Interviewer: The site on this target, a DUF6416 domain-containing protein from Actinoallomurus, is a mostly helical patch where greasy side chains lie among charged ones. A binder has to cover the first kind while accommodating the second, and ours is a minibinder of 63 residues.

The target sequence is: MILTDDDPMWSRESGGHEGPDWGPDDRELAATQDQLPMGTYLIHKVLVDHPGQMLSVPELIELTGKRFKNAQAVAGTLQGYSAWCKQHDRILPFSWWAGRNGQPTQYAMKPRVAALFRDARNDG

The starting binder is: ETLMERFLRRVDLDGVSEELGNRLFRRFLRFLRRNGETGENPEATEEFFSSAAREVAAARAAQ

Structure prediction before any mutation:
């Protein structure tokens, strides 16, 4: 349920992310997380505050105070990362696994990436 | 109740533009960095929320 940085599940994620990953020297870039659109930031904060934890869409909805009506709203809101990631030449800071056979889609952020964003939270 | 929870409950962004909502939210995040997440400065907190509510009300009146 809670993944370490070296868990094999990270290599099984559904997204194909090619490009520079978020690294330990990216603290200044990470501090720009406060420029994410509000809805995207709320989901981002949940992932940062639950490092390595695989979270389903219902759990994300609950942990954001039920601000999203359904899975499509969450998925649409996550597209708010796109311009910000492109601006900084970085891949998405989270991973996801597509739902199958009645199981919901799950999202997680590697503990090292979550720590980067947590540490940078007050630098902005 | 944290100031984040209060912002999401009290600053009624329903029906305002996405641009305004994001601008007020970034202002709120700056306020949190300067003033703390738990309302340690009640005068500044009241000023922030009063100002945000006025801006939302003005935007709605212009719709």
């Amino acid at each position: 349920m809670i993944l370490t940085d070296d868990d094999p599940m990270w290599s099984r994620e559904s997204g194909g992310h090619e490009g520079p990953d978020w690294g330990p020297d990216d603290r200044e870039l990470a501090a720009t997380q406060d420029q994410l659109p509000m809805g995207t930031y709320l989901i981002h904060k949940v992932l940062v505050d639950h490092p390595g934890q695989m979270l389903s869409v219902p759990e994300l909805i609950e942990l954001t105070g039920k601000r999203f009506k359904n899975a499509q709203a969450v998925a649409g809101t996550l597209q708010g990362y796109s311009a910000w990631c492109k601006q900084h030449d970085r891949i998405l800071p989270f991973s996801w696994w597509a739902g199958r056979n009645g199981q919901p889609t799950q999202y997680a952020m590697k503990p090292r990436v979550a720590a980067l964003f947590r540490d940078a939270r007050n630098d902005g | 109740e944290t100031l984040m929870e209060r912002f999401l409950r009290r600053v009624d962004l329903d029906g305002v533009s996405e641009e305004l909502g994001n601008r007020l939210f970034r202002r709120f995040l700056r306020f949190l960095r300067r003033n703390g997440e738990t309302g340690e400065n009640p005068e500044a907190t009241e000023e922030f929320f009063s100002s945000a509510a006025r801006e939302v009300a003005a935007a709605r009146a212009a719709q």

How do they meet?

Designer: The structures and outcomes here are all computed, with nothing measured at the bench. The binder's first helix sets L8 against target L42 and R67, and its loop residue L13 touches target M38. Its second helix supplies N22, F25, L29 and R33. Each variant is compared with the template, the best design so far.

Interviewer: Does N22S enhance binding to the target?

Designer: No, it reduces predicted binding. Binder N22 rests against target P37 and hydrogen-bonds to the backbone of M38. With serine, the binder has no reliable placement, perhaps because the shorter side chain cannot reach that backbone.

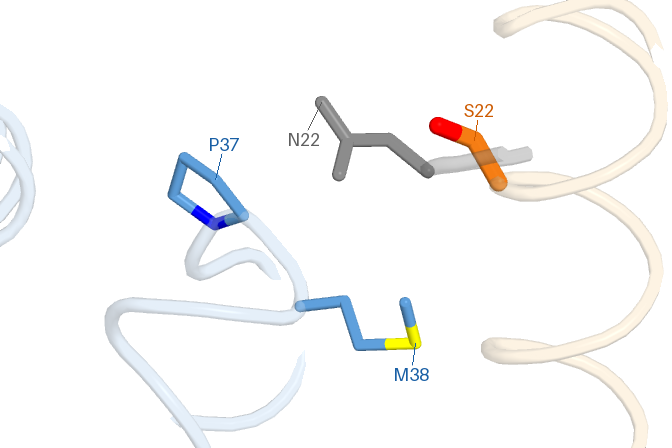
N22S beside target P37 and M38, with the old side chain gray, the new one orange and target residues blue. Only one of the repeated predictions is pictured each time, with dashes for its possible hydrogen bonds; the discussion ignores those that don't recur across predictions.

Interviewer: Will L29V with R33E let the binder engage more strongly?

Designer: No, far less strongly, by prediction. Binder L29 lies against target D34 and Y41, while R33 forms a salt bridge with D34 and touches N122. The variant's position is uncertain. Valine shortens the reach and glutamate brings like charges together, so either could be responsible.

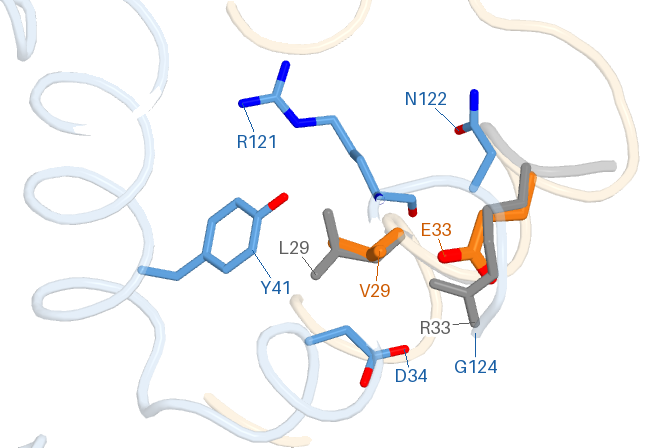
L29V and R33E, laid onto the template's pose, near target D34, Y41 and N122.

Interviewer: Rate F7L with L29K as positive, negative or null for affinity.

Designer: Negative, most likely, with a large predicted loss and no dependable docking. Binder F7, in the first helix, only grazes target M38. I suspect the lysine more, since it puts a charge where leucine covers target Y41, but the pair cannot establish that.

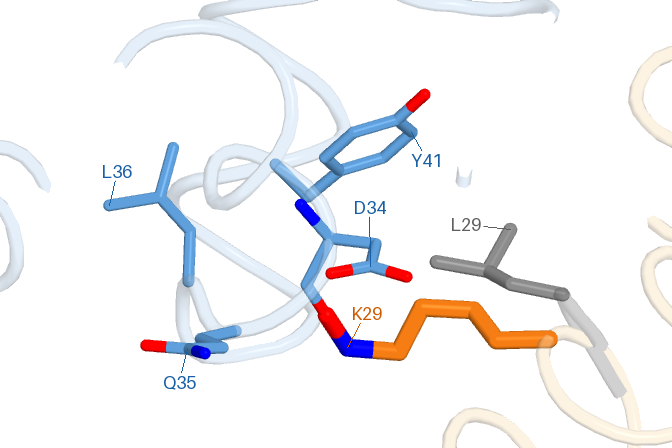
L29K with target D34, Q35, L36 and Y41.

Interviewer: Would N22S with F25L be a step backward?

Designer: Yes, modelled binding worsens greatly. Binder F25 sits against target M38 and Y41, next to where N22 holds the target backbone, and the variant finds no convincing fit. The loss exceeds that of N22S alone, which suggests that giving up the broad aromatic ring carries its own cost.

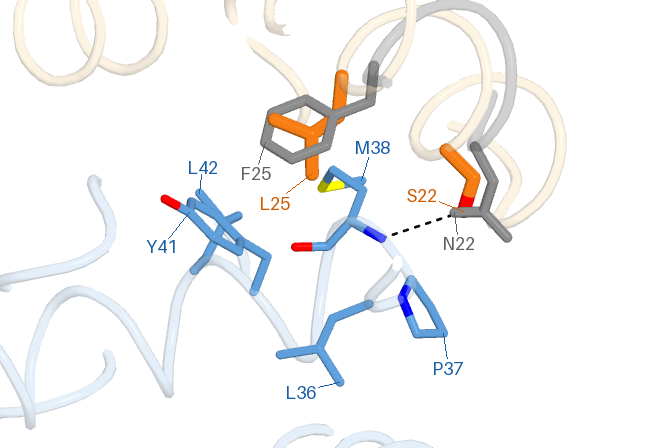
N22S and F25L with target P37, M38, Y41 and L42.

Interviewer: Classify L8E as affinity-enhancing, affinity-reducing or neutral.

Designer: Strongly affinity-reducing, as computed. Leucine's contacts with target L42 and R67 give way to an unresolved interface. Glutamate might look like a partner for that arginine, but burying its charge beside L42 probably costs more than any pairing returns.

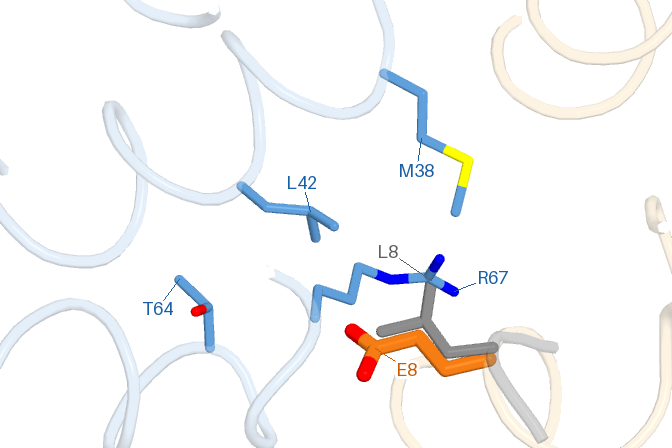
L8E with target M38, L42, T64 and R67.

Interviewer: Does L29I enhance binding?

Designer: No, predicted binding falls sharply, and the binder cannot be placed with confidence. Isoleucine is as large and about as greasy as leucine, but it branches closer to the backbone. That suggests the fit against target D34 and Y41 depends on shape, though isoleucine also suits a helix less well.

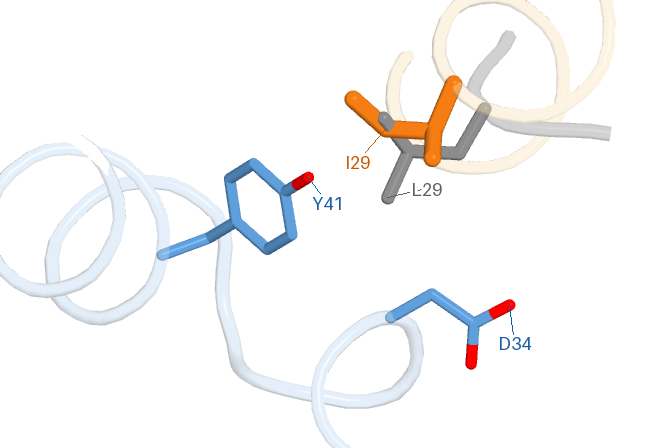
L29I with target D34 and Y41.

Interviewer: Will L8F let the binder engage more strongly?

Designer: Yes, more strongly in the prediction. Phenylalanine keeps the contacts with target L42 and R67 and also reaches M38. Elsewhere, binder R26 gains a contact with target Q35. The larger ring plausibly covers more of the hydrophobic patch, and this variant becomes the template.

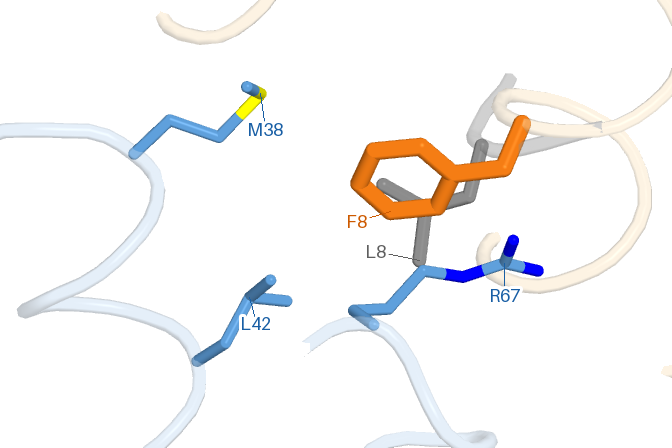
L8F with target M38, L42 and R67.

Interviewer: Is N35H positive, negative or null for affinity?

Designer: Null, most likely, as the prediction hardly moves. Binder position 35 is in the second helix, but neither asparagine nor histidine keeps a steady contact with the target there. The template retains asparagine.

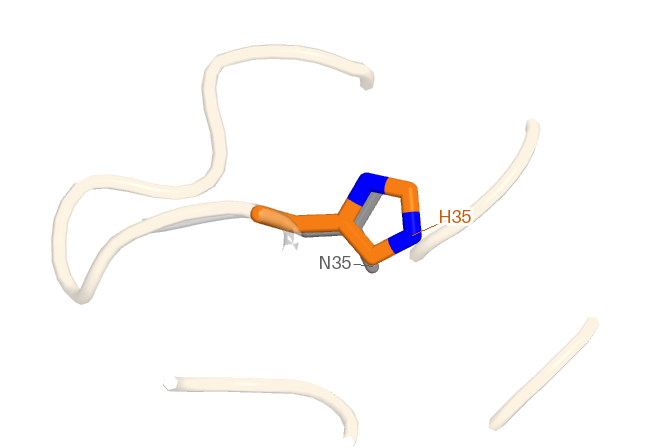
N35H on the binder, with no target residue close enough to be drawn.

Interviewer: Would R33L be a step backward?

Designer: Yes, expected binding becomes much worse. In this template, binder R33 pairs with target D34 and leans on G124. Leucine still touches G124 but cannot form the salt bridge, which points to the charge pair as this position's main contribution.

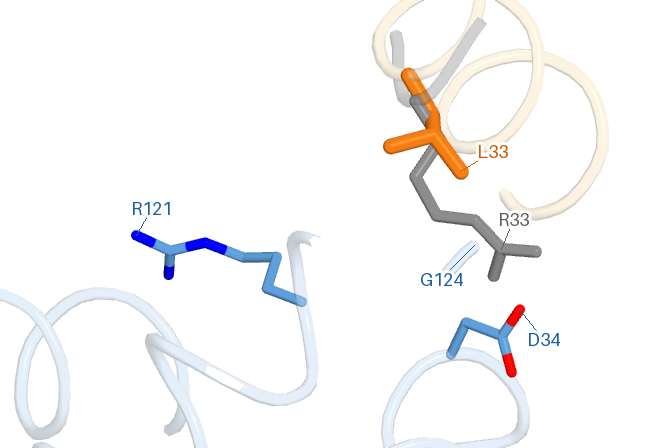
R33L with target D34, R121 and G124.

Interviewer: How would you classify R33K with N41D?

Designer: Affinity-enhancing, by prediction. Lysine preserves the salt bridge with target D34 and exchanges the G124 contact for a hydrogen bond to the backbone of target D123. Binder position 41, in a loop, has no lasting target contact before or after. The new bond is an attractive explanation, but the substitutions arrive together, so neither can claim the gain. Both enter the template.

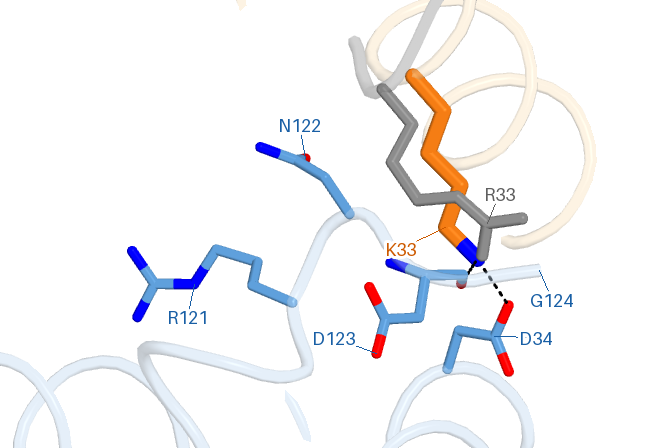
R33K with target D34, D123 and G124.

Interviewer: Does N22Y enhance binding?

Designer: No, it greatly reduces computed binding. Tyrosine still meets target P37, but the hydrogen bond moves from the backbone of target M38 to that of Q35. Binder R26 also gains a bond to the backbone of target D34, and binder E37 a salt bridge with target R121. These additions do not compensate, so I infer that asparagine's particular fit at M38 matters more.

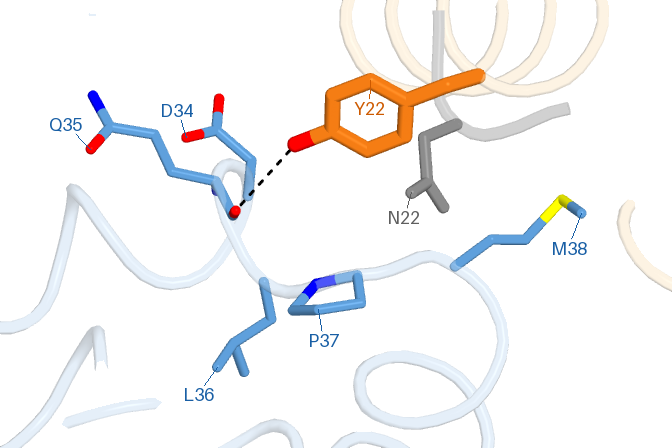
N22Y with target D34, Q35, P37 and M38.

Interviewer: Will L29F let the binder engage more strongly?

Designer: No, the expectation is much weaker engagement. Leucine fits against target D34 and Y41, whereas phenylalanine leaves no trustworthy arrangement. A ring could in principle stack on that tyrosine, but it may be too bulky for this spot.

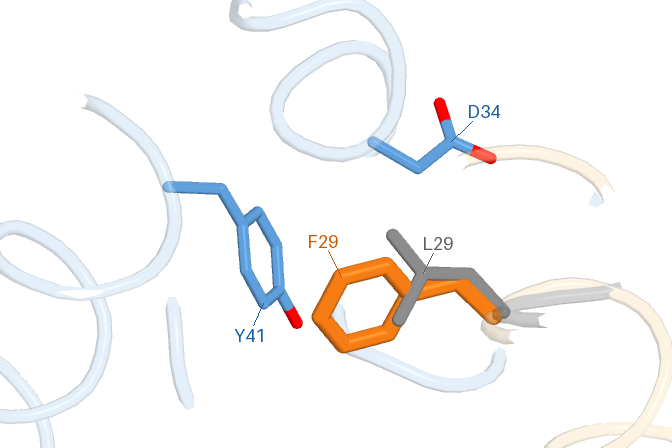
L29F, laid onto the template's pose, with target D34 and Y41.

Interviewer: How do you rate F25Y for affinity?

Designer: Negative, most likely, and heavily so in the prediction. In the template, F25 nestles among target M38, Y41 and L42, while the tyrosine variant has no settled orientation. The only addition is a hydroxyl, which may lack room or a hydrogen-bond partner in those greasy surroundings.

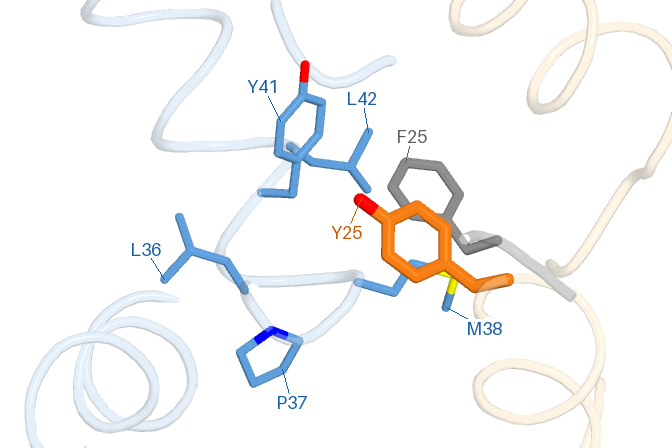
F25Y with target M38, Y41 and L42.

Interviewer: Would F25W be a step backward?

Designer: Yes, a long one for modelled binding. Tryptophan touches the same target residues, M38, Y41 and L42, so the contacts do not explain the loss. Taken with the leucine and tyrosine variants, it suggests a space closely matched to phenylalanine.

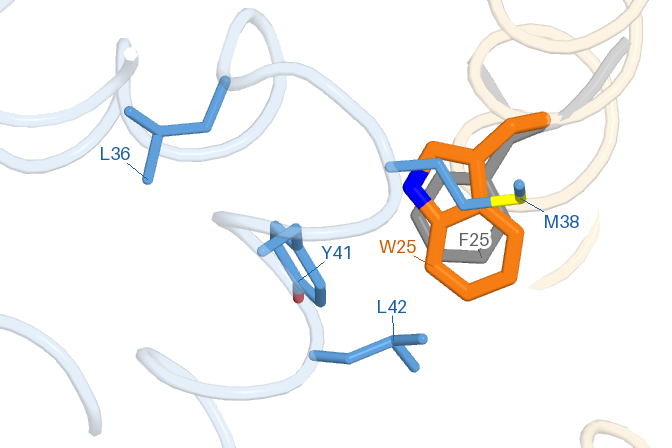
F25W with target L36, M38, Y41 and L42.

Interviewer: Classify F8E with L29I.

Designer: Affinity-reducing, by a wide predicted margin. No clear interface replaces the packing of F8 on target M38, L42 and R67, or of L29 on target D34 and Y41. Glutamate at 8 and isoleucine at 29 each fare badly alone, so the same problems of charge and shape probably apply.

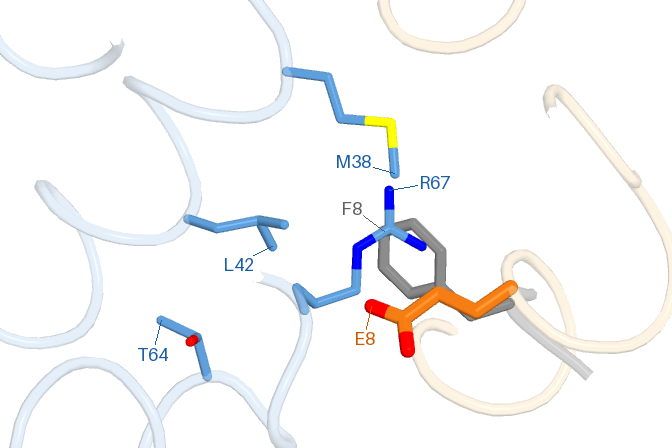
F8E with target M38, L42, T64 and R67.

Interviewer: Does F8L with K33R enhance binding?

Designer: No, restoring these starting residues cuts predicted binding severely. Leucine holds only target L42, losing M38 and R67. Arginine keeps the salt bridge with target D34 but lacks the bond to D123. Binder D41 is still present, so it evidently cannot sustain the gains alone.

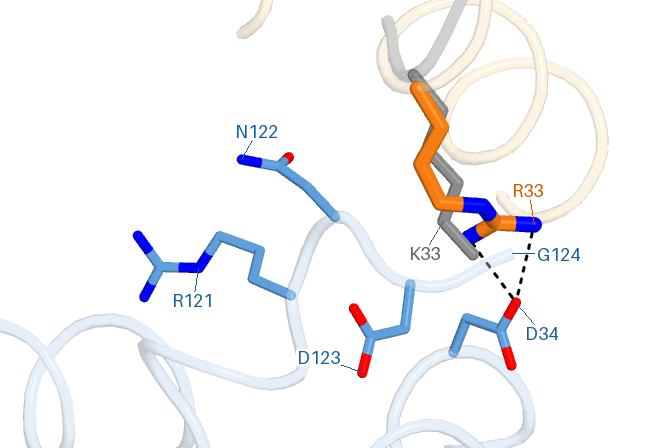
K33R with target D34, D123 and G124.

Interviewer: Will G21S with T38D let the binder engage more strongly?

Designer: Yes, more strongly, as modelled, and both join the template. Binder position 21, in the second helix, only brushes target M38 with either residue, and binder loop position 38 makes no steady contact either way. The contacts leave this gain unexplained. Replacing a flexible glycine might steady the helix, but that is conjecture, and the aspartate could matter as much.

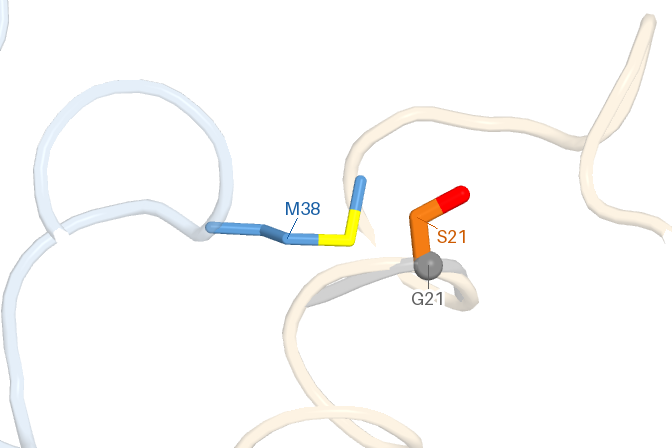
G21S beside target M38.

Interviewer: Rate L29D as positive, negative or null.

Designer: Negative, most likely, with a steep drop in computed affinity and no credible bound arrangement. Aspartate removes the hydrophobic cover from target Y41 and puts a negative charge beside target D34. Both effects probably hurt.

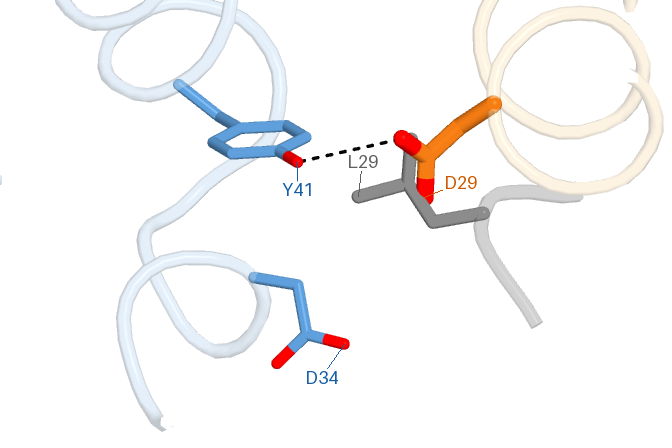
L29D with target D34 and Y41.

Interviewer: Would F8Y with R26Q be a step backward?

Designer: Yes, predicted binding is far worse. The template has F8 against target M38, L42 and R67, and R26, in the second helix, against target Q35. The variant's placement is too doubtful to read contacts from. A buried hydroxyl or the loss of arginine's reach and charge could be the cause, and the two cannot be separated here.

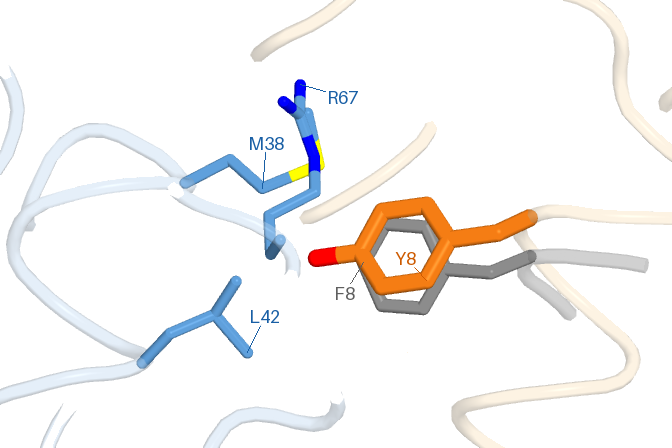
F8Y with target M38, L42 and R67.

Interviewer: Which design comes out best overall?

Designer: The one carrying L8F, G21S, R33K, T38D and N41D. It is predicted to be far better than the start, and its interface is modelled with confidence.

Its sequence is: ETLMERFFRRVDLDGVSEELSNRLFRRFLRFLKRNGEDGEDPEATEEFFSSAAREVAAARAAQ

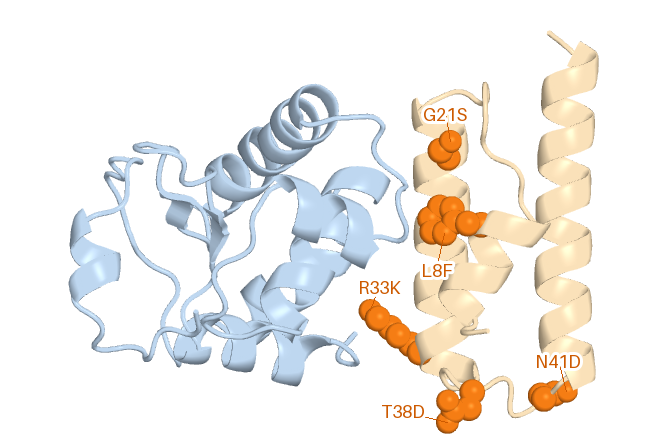
The final complex, with the target pale blue, the binder pale orange and side chains that differ from the start as orange spheres.

Interviewer: So what does this target want from a binder?

Designer: The predictions favor a closely fitted hydrophobic center. That means phenylalanine at binder position 8, over target M38, L42 and R67, another at 25, against target M38, Y41 and L42, and leucine at 29, against target D34 and Y41. Around them, binder M4, L13 and R26 touch target K45, M38 and Q35 respectively, though no variant isolates their worth.

They also favor two polar anchors. One is asparagine at binder 22, bonding to the backbone of target M38. The other is a positive charge at binder 33 for target D34, with lysine in the best design also reaching the backbone of target D123. Binder S21, D38 and D41 come with improved variants, but their separate roles are unknown.

They disfavor an acid at 8, a charge at 29, and losing either anchor. Even close relatives, such as isoleucine at 29 or tyrosine and tryptophan at 25, are predicted to bind far worse, so the center appears to need a particular shape as well as a greasy surface.